The target is an SLH domain-containing protein from Gammaproteobacteria.

Target sequence: MKNKYAKAAVNAVLHFQNNSVNIVQSWQYAVREQFPNQIESQKKGCPKSAFLGLCEDGFVKGVPVGNYTRGTLNKSYAVKAVSILKANRNSSINSKQLWELVMDGESKTPNLQMDVVLALAESDLLNI

Starting nanobody (VHH), numbered sequentially along the chain: EVQLVESGGGLVQAGGSLRLSCVASGIDLGKSISAWYRQPPGNERDWVATIGRKTSVSADSVKGRFTVSRDNAKNTLYLQMNSLEPEDTATYYCWDSAGDIWGQGTLVTVSS

Every structure and binding outcome here is a computed prediction, with no measured affinity behind it.

## Design 1: CDR1 and CDR2

With I33->V, G52->E, T55->Y and S58->W, the nanobody is predicted to bind much more weakly than the starting design. Originally, binder I33 rests on target I84, and binder T55 hydrogen-bonds to target D104 and G105. The variant cannot be placed reliably. Glutamate beside target D104 may be repelled, and the aromatic rings may lack room, but no single substitution can be blamed. The starting design stays as the current lead.

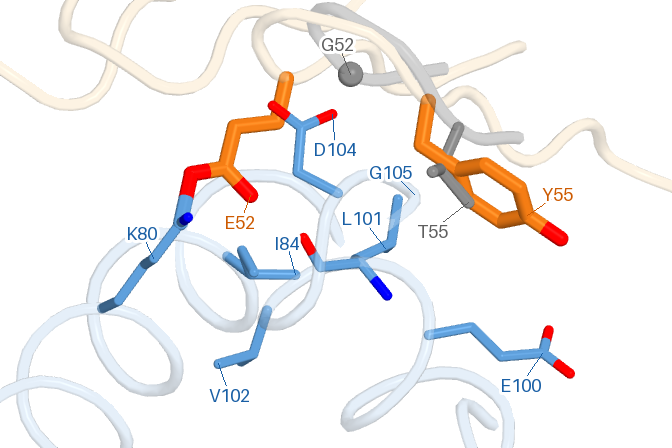
T55->Y and G52->E near target I84, E100, L101 and D104, with old side chains gray, new ones orange and target residues blue. Each close-up shows one of several predicted models, with close polar atoms joined by dashes; some don't hold up in repeat predictions, and the text doesn't count them.

## Design 2: position 57

V57->H in CDR2 is predicted to bind much more weakly and is dropped. Binder V57 lies against target Q97 and L101, whereas the histidine variant has no dependable binding mode. A larger, polar ring probably fits poorly where a compact hydrophobic side chain meets the target's leucine.

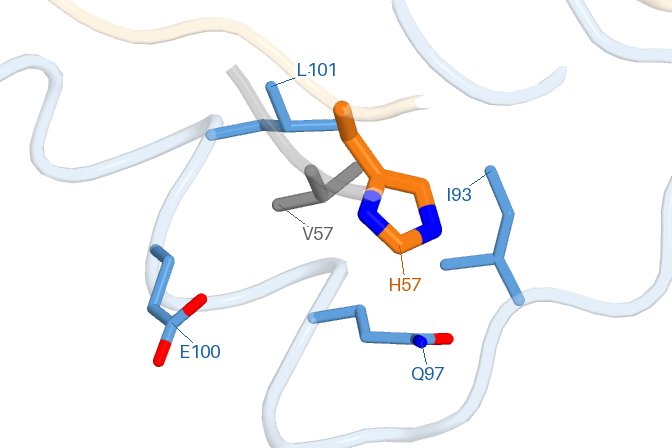
V57->H beside target I93, Q97, E100 and L101.

## Design 3: position 58

S58->G leaves predicted binding about the same, so the current lead stands. This CDR2 residue hydrogen-bonds to target Q97 through its backbone, and glycine keeps that bond. The serine side chain appears to contribute little.

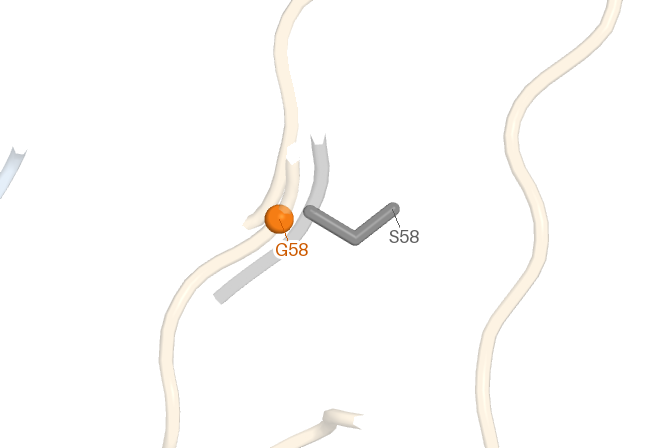
S58->G, with no target residue near enough to draw.

## Design 4: along CDR2

Combining R53->H, K54->R, S56->N and A59->G gives a design predicted to bind far more weakly. In the current lead, binder R53 forms a salt bridge with target D104, and binder K54 meets the same aspartate through packing and a backbone hydrogen bond. Binder S56 and A59 have little or no contact. The variant's placement is uncertain, leaving the cause unresolved, and none of these substitutions is kept.

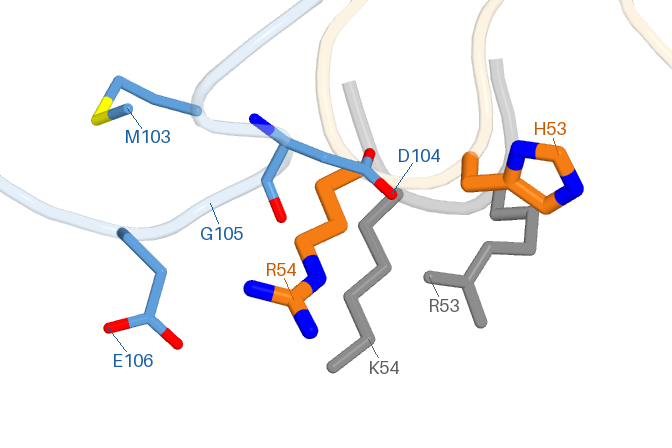
K54->R and R53->H near target M103, D104, G105 and E106, with the variant overlaid on the earlier design's pose.

## Design 5: CDR2 and CDR3

The nanobody carrying T50->E, R53->Q, S58->N and S97->N is predicted to bind much more weakly, and is set aside. Binder T50 normally hydrogen-bonds to target N88 and touches target L101, while binder S97 has no stable contact. No convincing complex emerges for the variant. Burying a glutamate near the target's leucine could be costly, though the other substitutions may also matter.

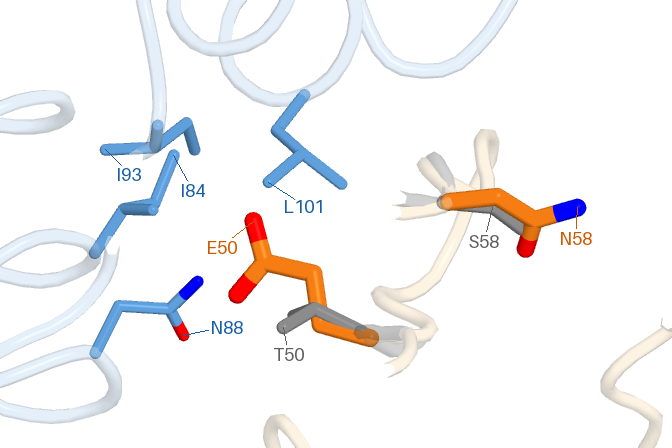
T50->E and S58->N superimposed on the earlier design's pose, with target I84, N88, I93 and L101.

## Design 6: position 58

With S58->A, the design is predicted to bind about as tightly as the current lead, which stays in place. Alanine, like glycine, preserves the backbone hydrogen bond to target Q97, again suggesting that the serine hydroxyl is dispensable.

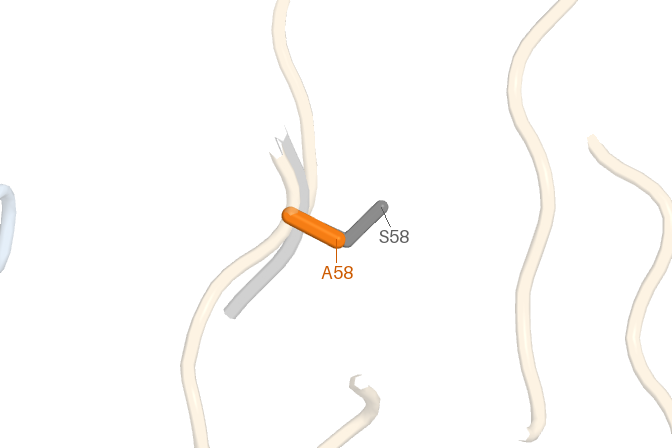
S58->A, with no target residue within drawing range.

## Design 7: position 55

T55->S is predicted to bind more tightly and becomes the current lead. The threonine packs against target E100 and D104, bonds to D104 through its own backbone, and bonds to the backbone of target G105. Serine keeps the backbone bond to D104 and trades the G105 bond for a further one to D104. Removing the methyl group may free the hydroxyl to point toward the carboxylate, a good hydrogen-bond acceptor.

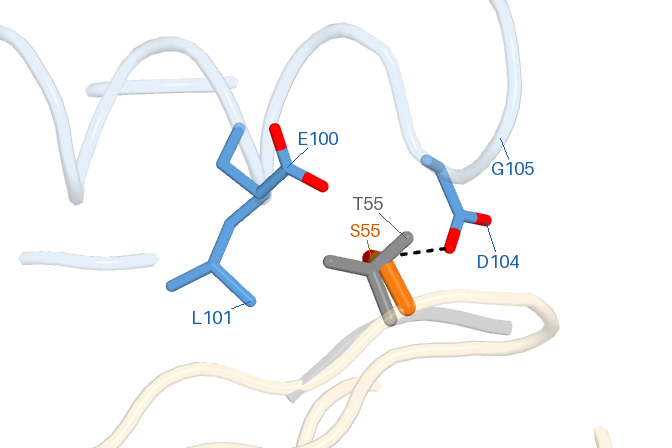
T55->S among target E100, L101, D104 and G105.

## Design 8: position 55

After S55->D, the nanobody is predicted to bind far more weakly, so serine is retained. Binder S55 hydrogen-bonds to target D104, but the aspartate variant finds no reliable position on the target. It replaces a hydrogen-bond donor with a negative charge close to target D104 and E100, making repulsion a likely explanation.

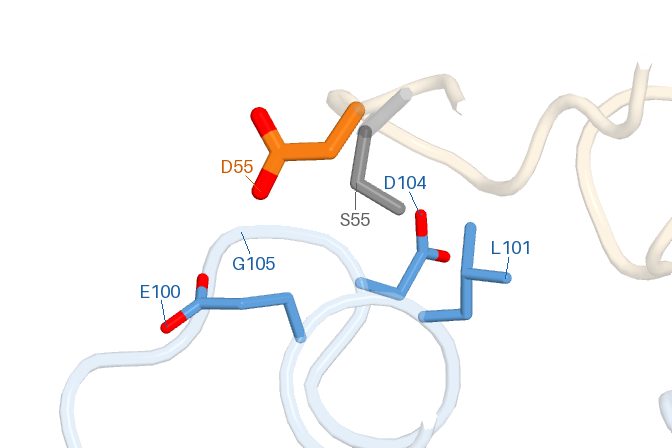
S55->D next to target E100, L101, D104 and G105.

## Design 9: position 33

I33->F in CDR1 yields a design predicted to bind more tightly. Where isoleucine reaches only target I84, phenylalanine spreads across target K80, I84, L101 and D104. The broad ring plausibly fills space over the hydrophobic patch formed by I84 and L101, next to the binder's G52, which has no side chain. This design, with F33 and S55, is now the current lead.

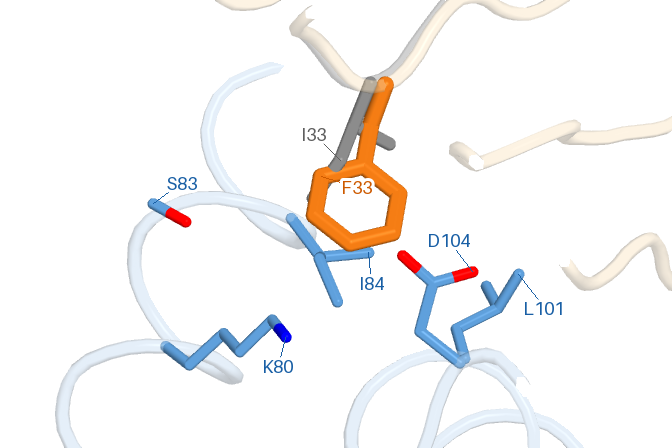
I33->F with target K80, S83, I84, L101 and D104.

## Design 10: CDR1 and CDR2

Together, F33->L, T50->N, G52->D and S55->L are predicted to make the nanobody bind much more weakly. In the current lead, binder F33 and T50 both touch target L101, and binder S55 bonds to target D104. The variant's new contacts cannot be determined. Leucine at 55 lacks the hydroxyl, and aspartate at 52 brings a like charge toward target D104. Either could contribute, and the whole set is discarded.

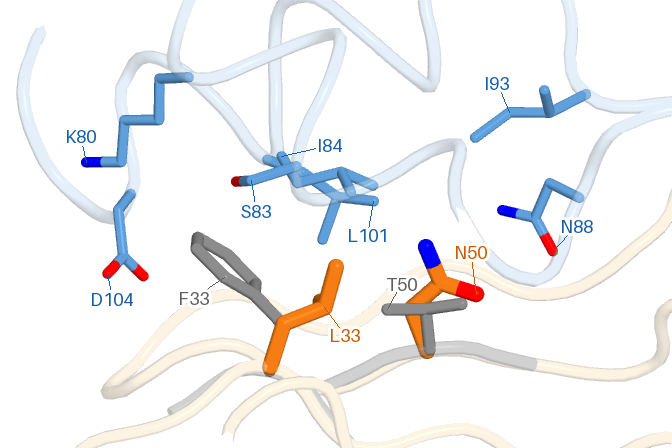
F33->L and T50->N mapped onto the earlier design's pose, near target K80, I84, N88, L101 and D104.

## Design 11: position 52

On its own, G52->L is predicted to bind much more weakly and is not adopted. Glycine only grazes target L101 and D104, while leucine packs against both. However, binder F33 loses target K80, L101 and D104 and picks up target A87. Binder Y37 gains a hydrogen bond to the backbone of target R89, and binder W47 gains contact with target S92, evidently without compensating. The leucine and phenylalanine seem to compete for the same space.

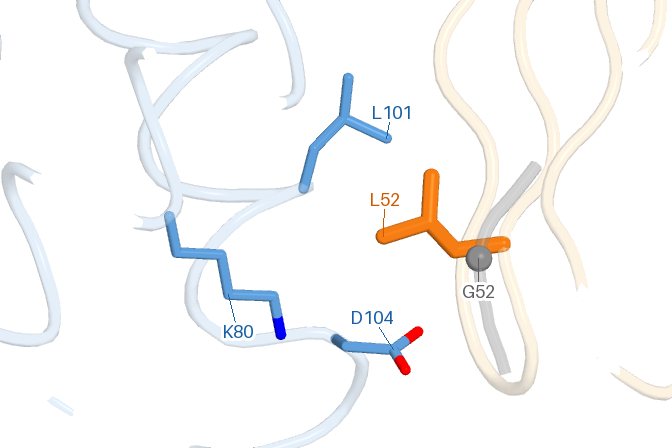
G52->L near target K80, L101 and D104.

## Design 12: all three CDRs

The combination of F33->L, G52->L, S58->I and D100->E is predicted to bind more tightly, and it takes over as the current lead. Binder L52 now covers target I84, L101 and D104, much of the phenylalanine's former ground, while binder L33 lies on target I84, A87 and N88. Binder I58 keeps the backbone bond to target Q97. Binder D100 had touched target K86, but its replacement has no lasting contact.

Elsewhere, binder T50 regains its hydrogen bond to target N88, and binder W47 touches target S92. Binder Y37 exchanges packing on target A87 and N88 for a bond to the backbone of target R89, and binder R53 loses a backbone bond to target D104.

Compared with design 11, the smaller residue at 33 plausibly makes room for L52. The changes at 58 and 100 arrive with it, however, so the gain belongs to the whole set.

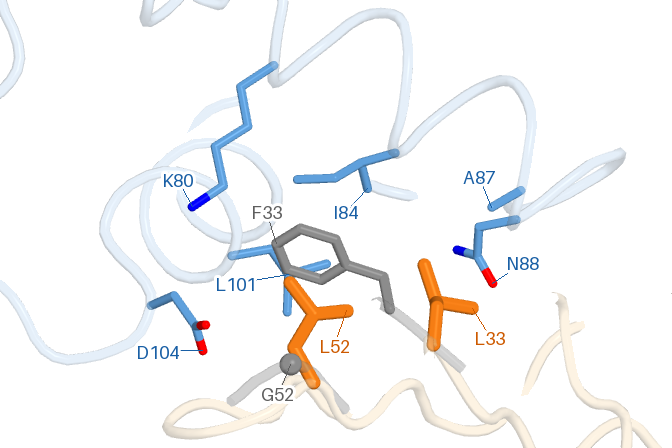
F33->L and G52->L with target K80, I84, A87, N88, L101 and D104.

## Design 13: position 53

R53->N makes little difference to predicted binding. In the current lead, the arginine only brushes target D104. Asparagine makes a backbone hydrogen bond to that residue, and binder S55 gains contact with target L101, but these additions bring no clear benefit. R53 is kept.

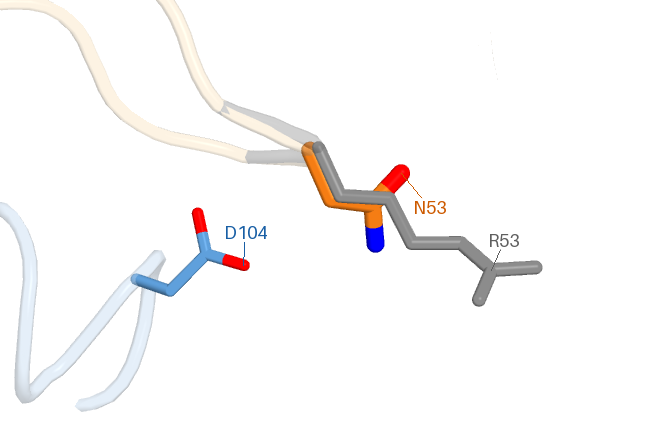
R53->N beside target D104.

## Design 14: position 53

The R53->S variant is predicted to bind about as well as the current lead and does not replace it. Serine, like arginine, makes only marginal contact with target D104. Despite the salt bridge in the starting design, a positive charge here appears unnecessary in this background.

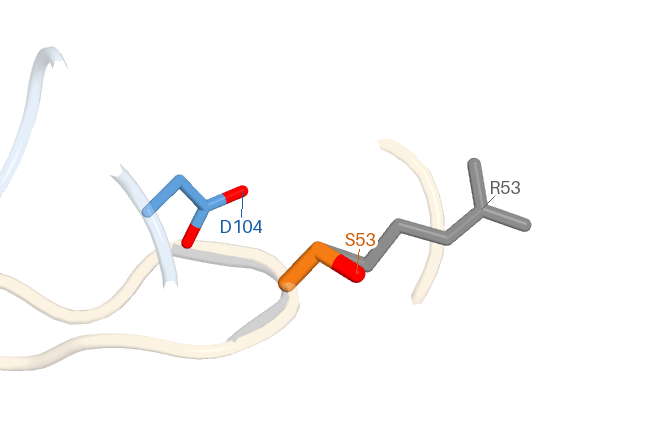
R53->S near target D104.

## Design 15: position 50

With T50->K, the design is predicted to bind far more weakly, so threonine stays. Binder T50 hydrogen-bonds to target N88 and fits against both N88 and L101. With lysine, no trustworthy complex is obtained. A long, charged side chain is probably hard to accommodate at this close-packed, partly hydrophobic spot.

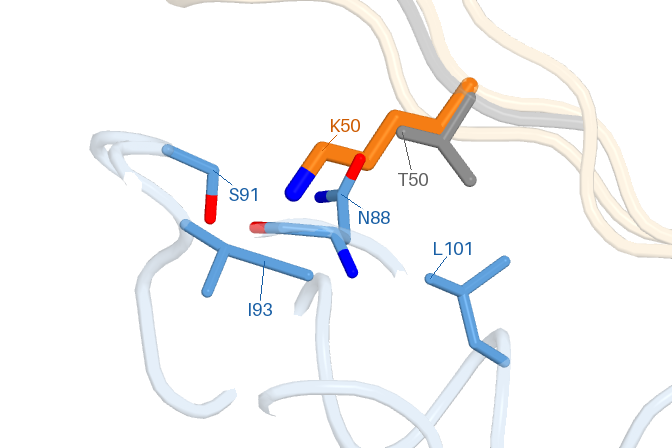
T50->K overlaid on the earlier design's pose, among target N88, S91, I93 and L101.

## Design 16: CDR1 and CDR2

L33->M, R53->K, K54->I and S55->G produce a nanobody predicted to bind much more weakly, and are not carried forward. In the current lead, binder L33 rests on target I84, A87 and N88, and binder K54 and S55 hold target D104. The variant's binding mode is unresolved. Position 53 tolerates other residues, so suspicion falls more on the remaining changes, including the loss of the serine hydroxyl, but none is tested alone.

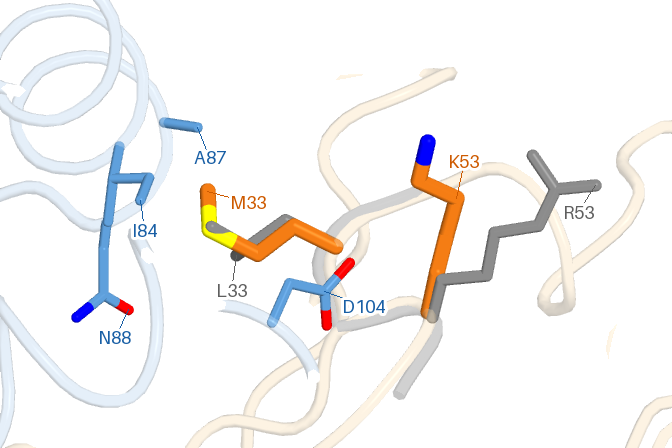
L33->M and R53->K placed on the earlier design's pose, with target I84, A87, N88 and D104.

## What the predictions favor

Design 12 is the best overall. It differs from the start by I33->L, G52->L, T55->S, S58->I and D100->E, and is predicted to bind much more tightly, with a confidently modelled interface.

Final sequence: EVQLVESGGGLVQAGGSLRLSCVASGIDLGKSLSAWYRQPPGNERDWVATILRKSSVIADSVKGRFTVSRDNAKNTLYLQMNSLEPEDTATYYCWDSAGEIWGQGTLVTVSS

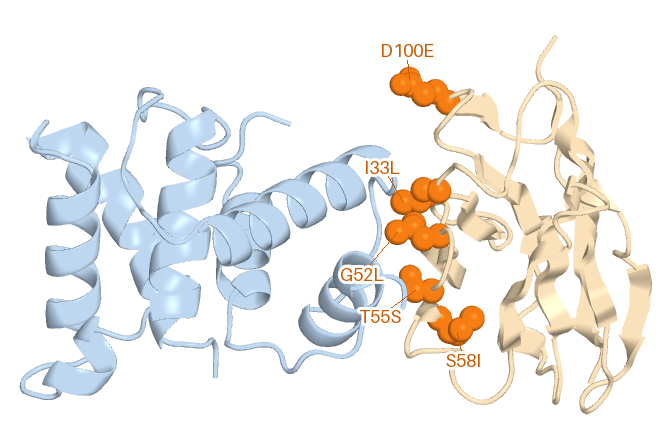
The final complex, with the target pale blue, the binder pale orange and side chains that differ from the start as orange spheres.

The predictions favor hydrophobic cover over the target's helical residues I84, A87 and L101. Binder positions 33 and 52 are best chosen together: phenylalanine with glycine works, as does a pair of leucines in the final background, but phenylalanine with leucine appears crowded. Compact side chains suit the neighboring sites, with binder V57 against target Q97, E100 and L101, and binder T50 bonding to target N88.

At target D104, the preference is for a small hydroxyl residue at binder 55, with serine ahead of threonine, supported by the backbone of binder K54. Binder 58 engages target Q97 through its backbone and accepts several side chains, and binder 53 is also permissive.

The framework and CDR3 complete the modelled interface, although these positions are never varied alone. Binder W47 lies on target S91, S92, I93 and Q97, binder Y37 bonds to the backbone of target R89, binder D60 bonds to target N94 and Q97, and binder W95 and S97 meet target A87.

The changes the predictions most clearly disfavor are a negative charge at binder 55, a long charged residue at 50, a polar ring at 57, and added bulk at 52 while 33 is phenylalanine.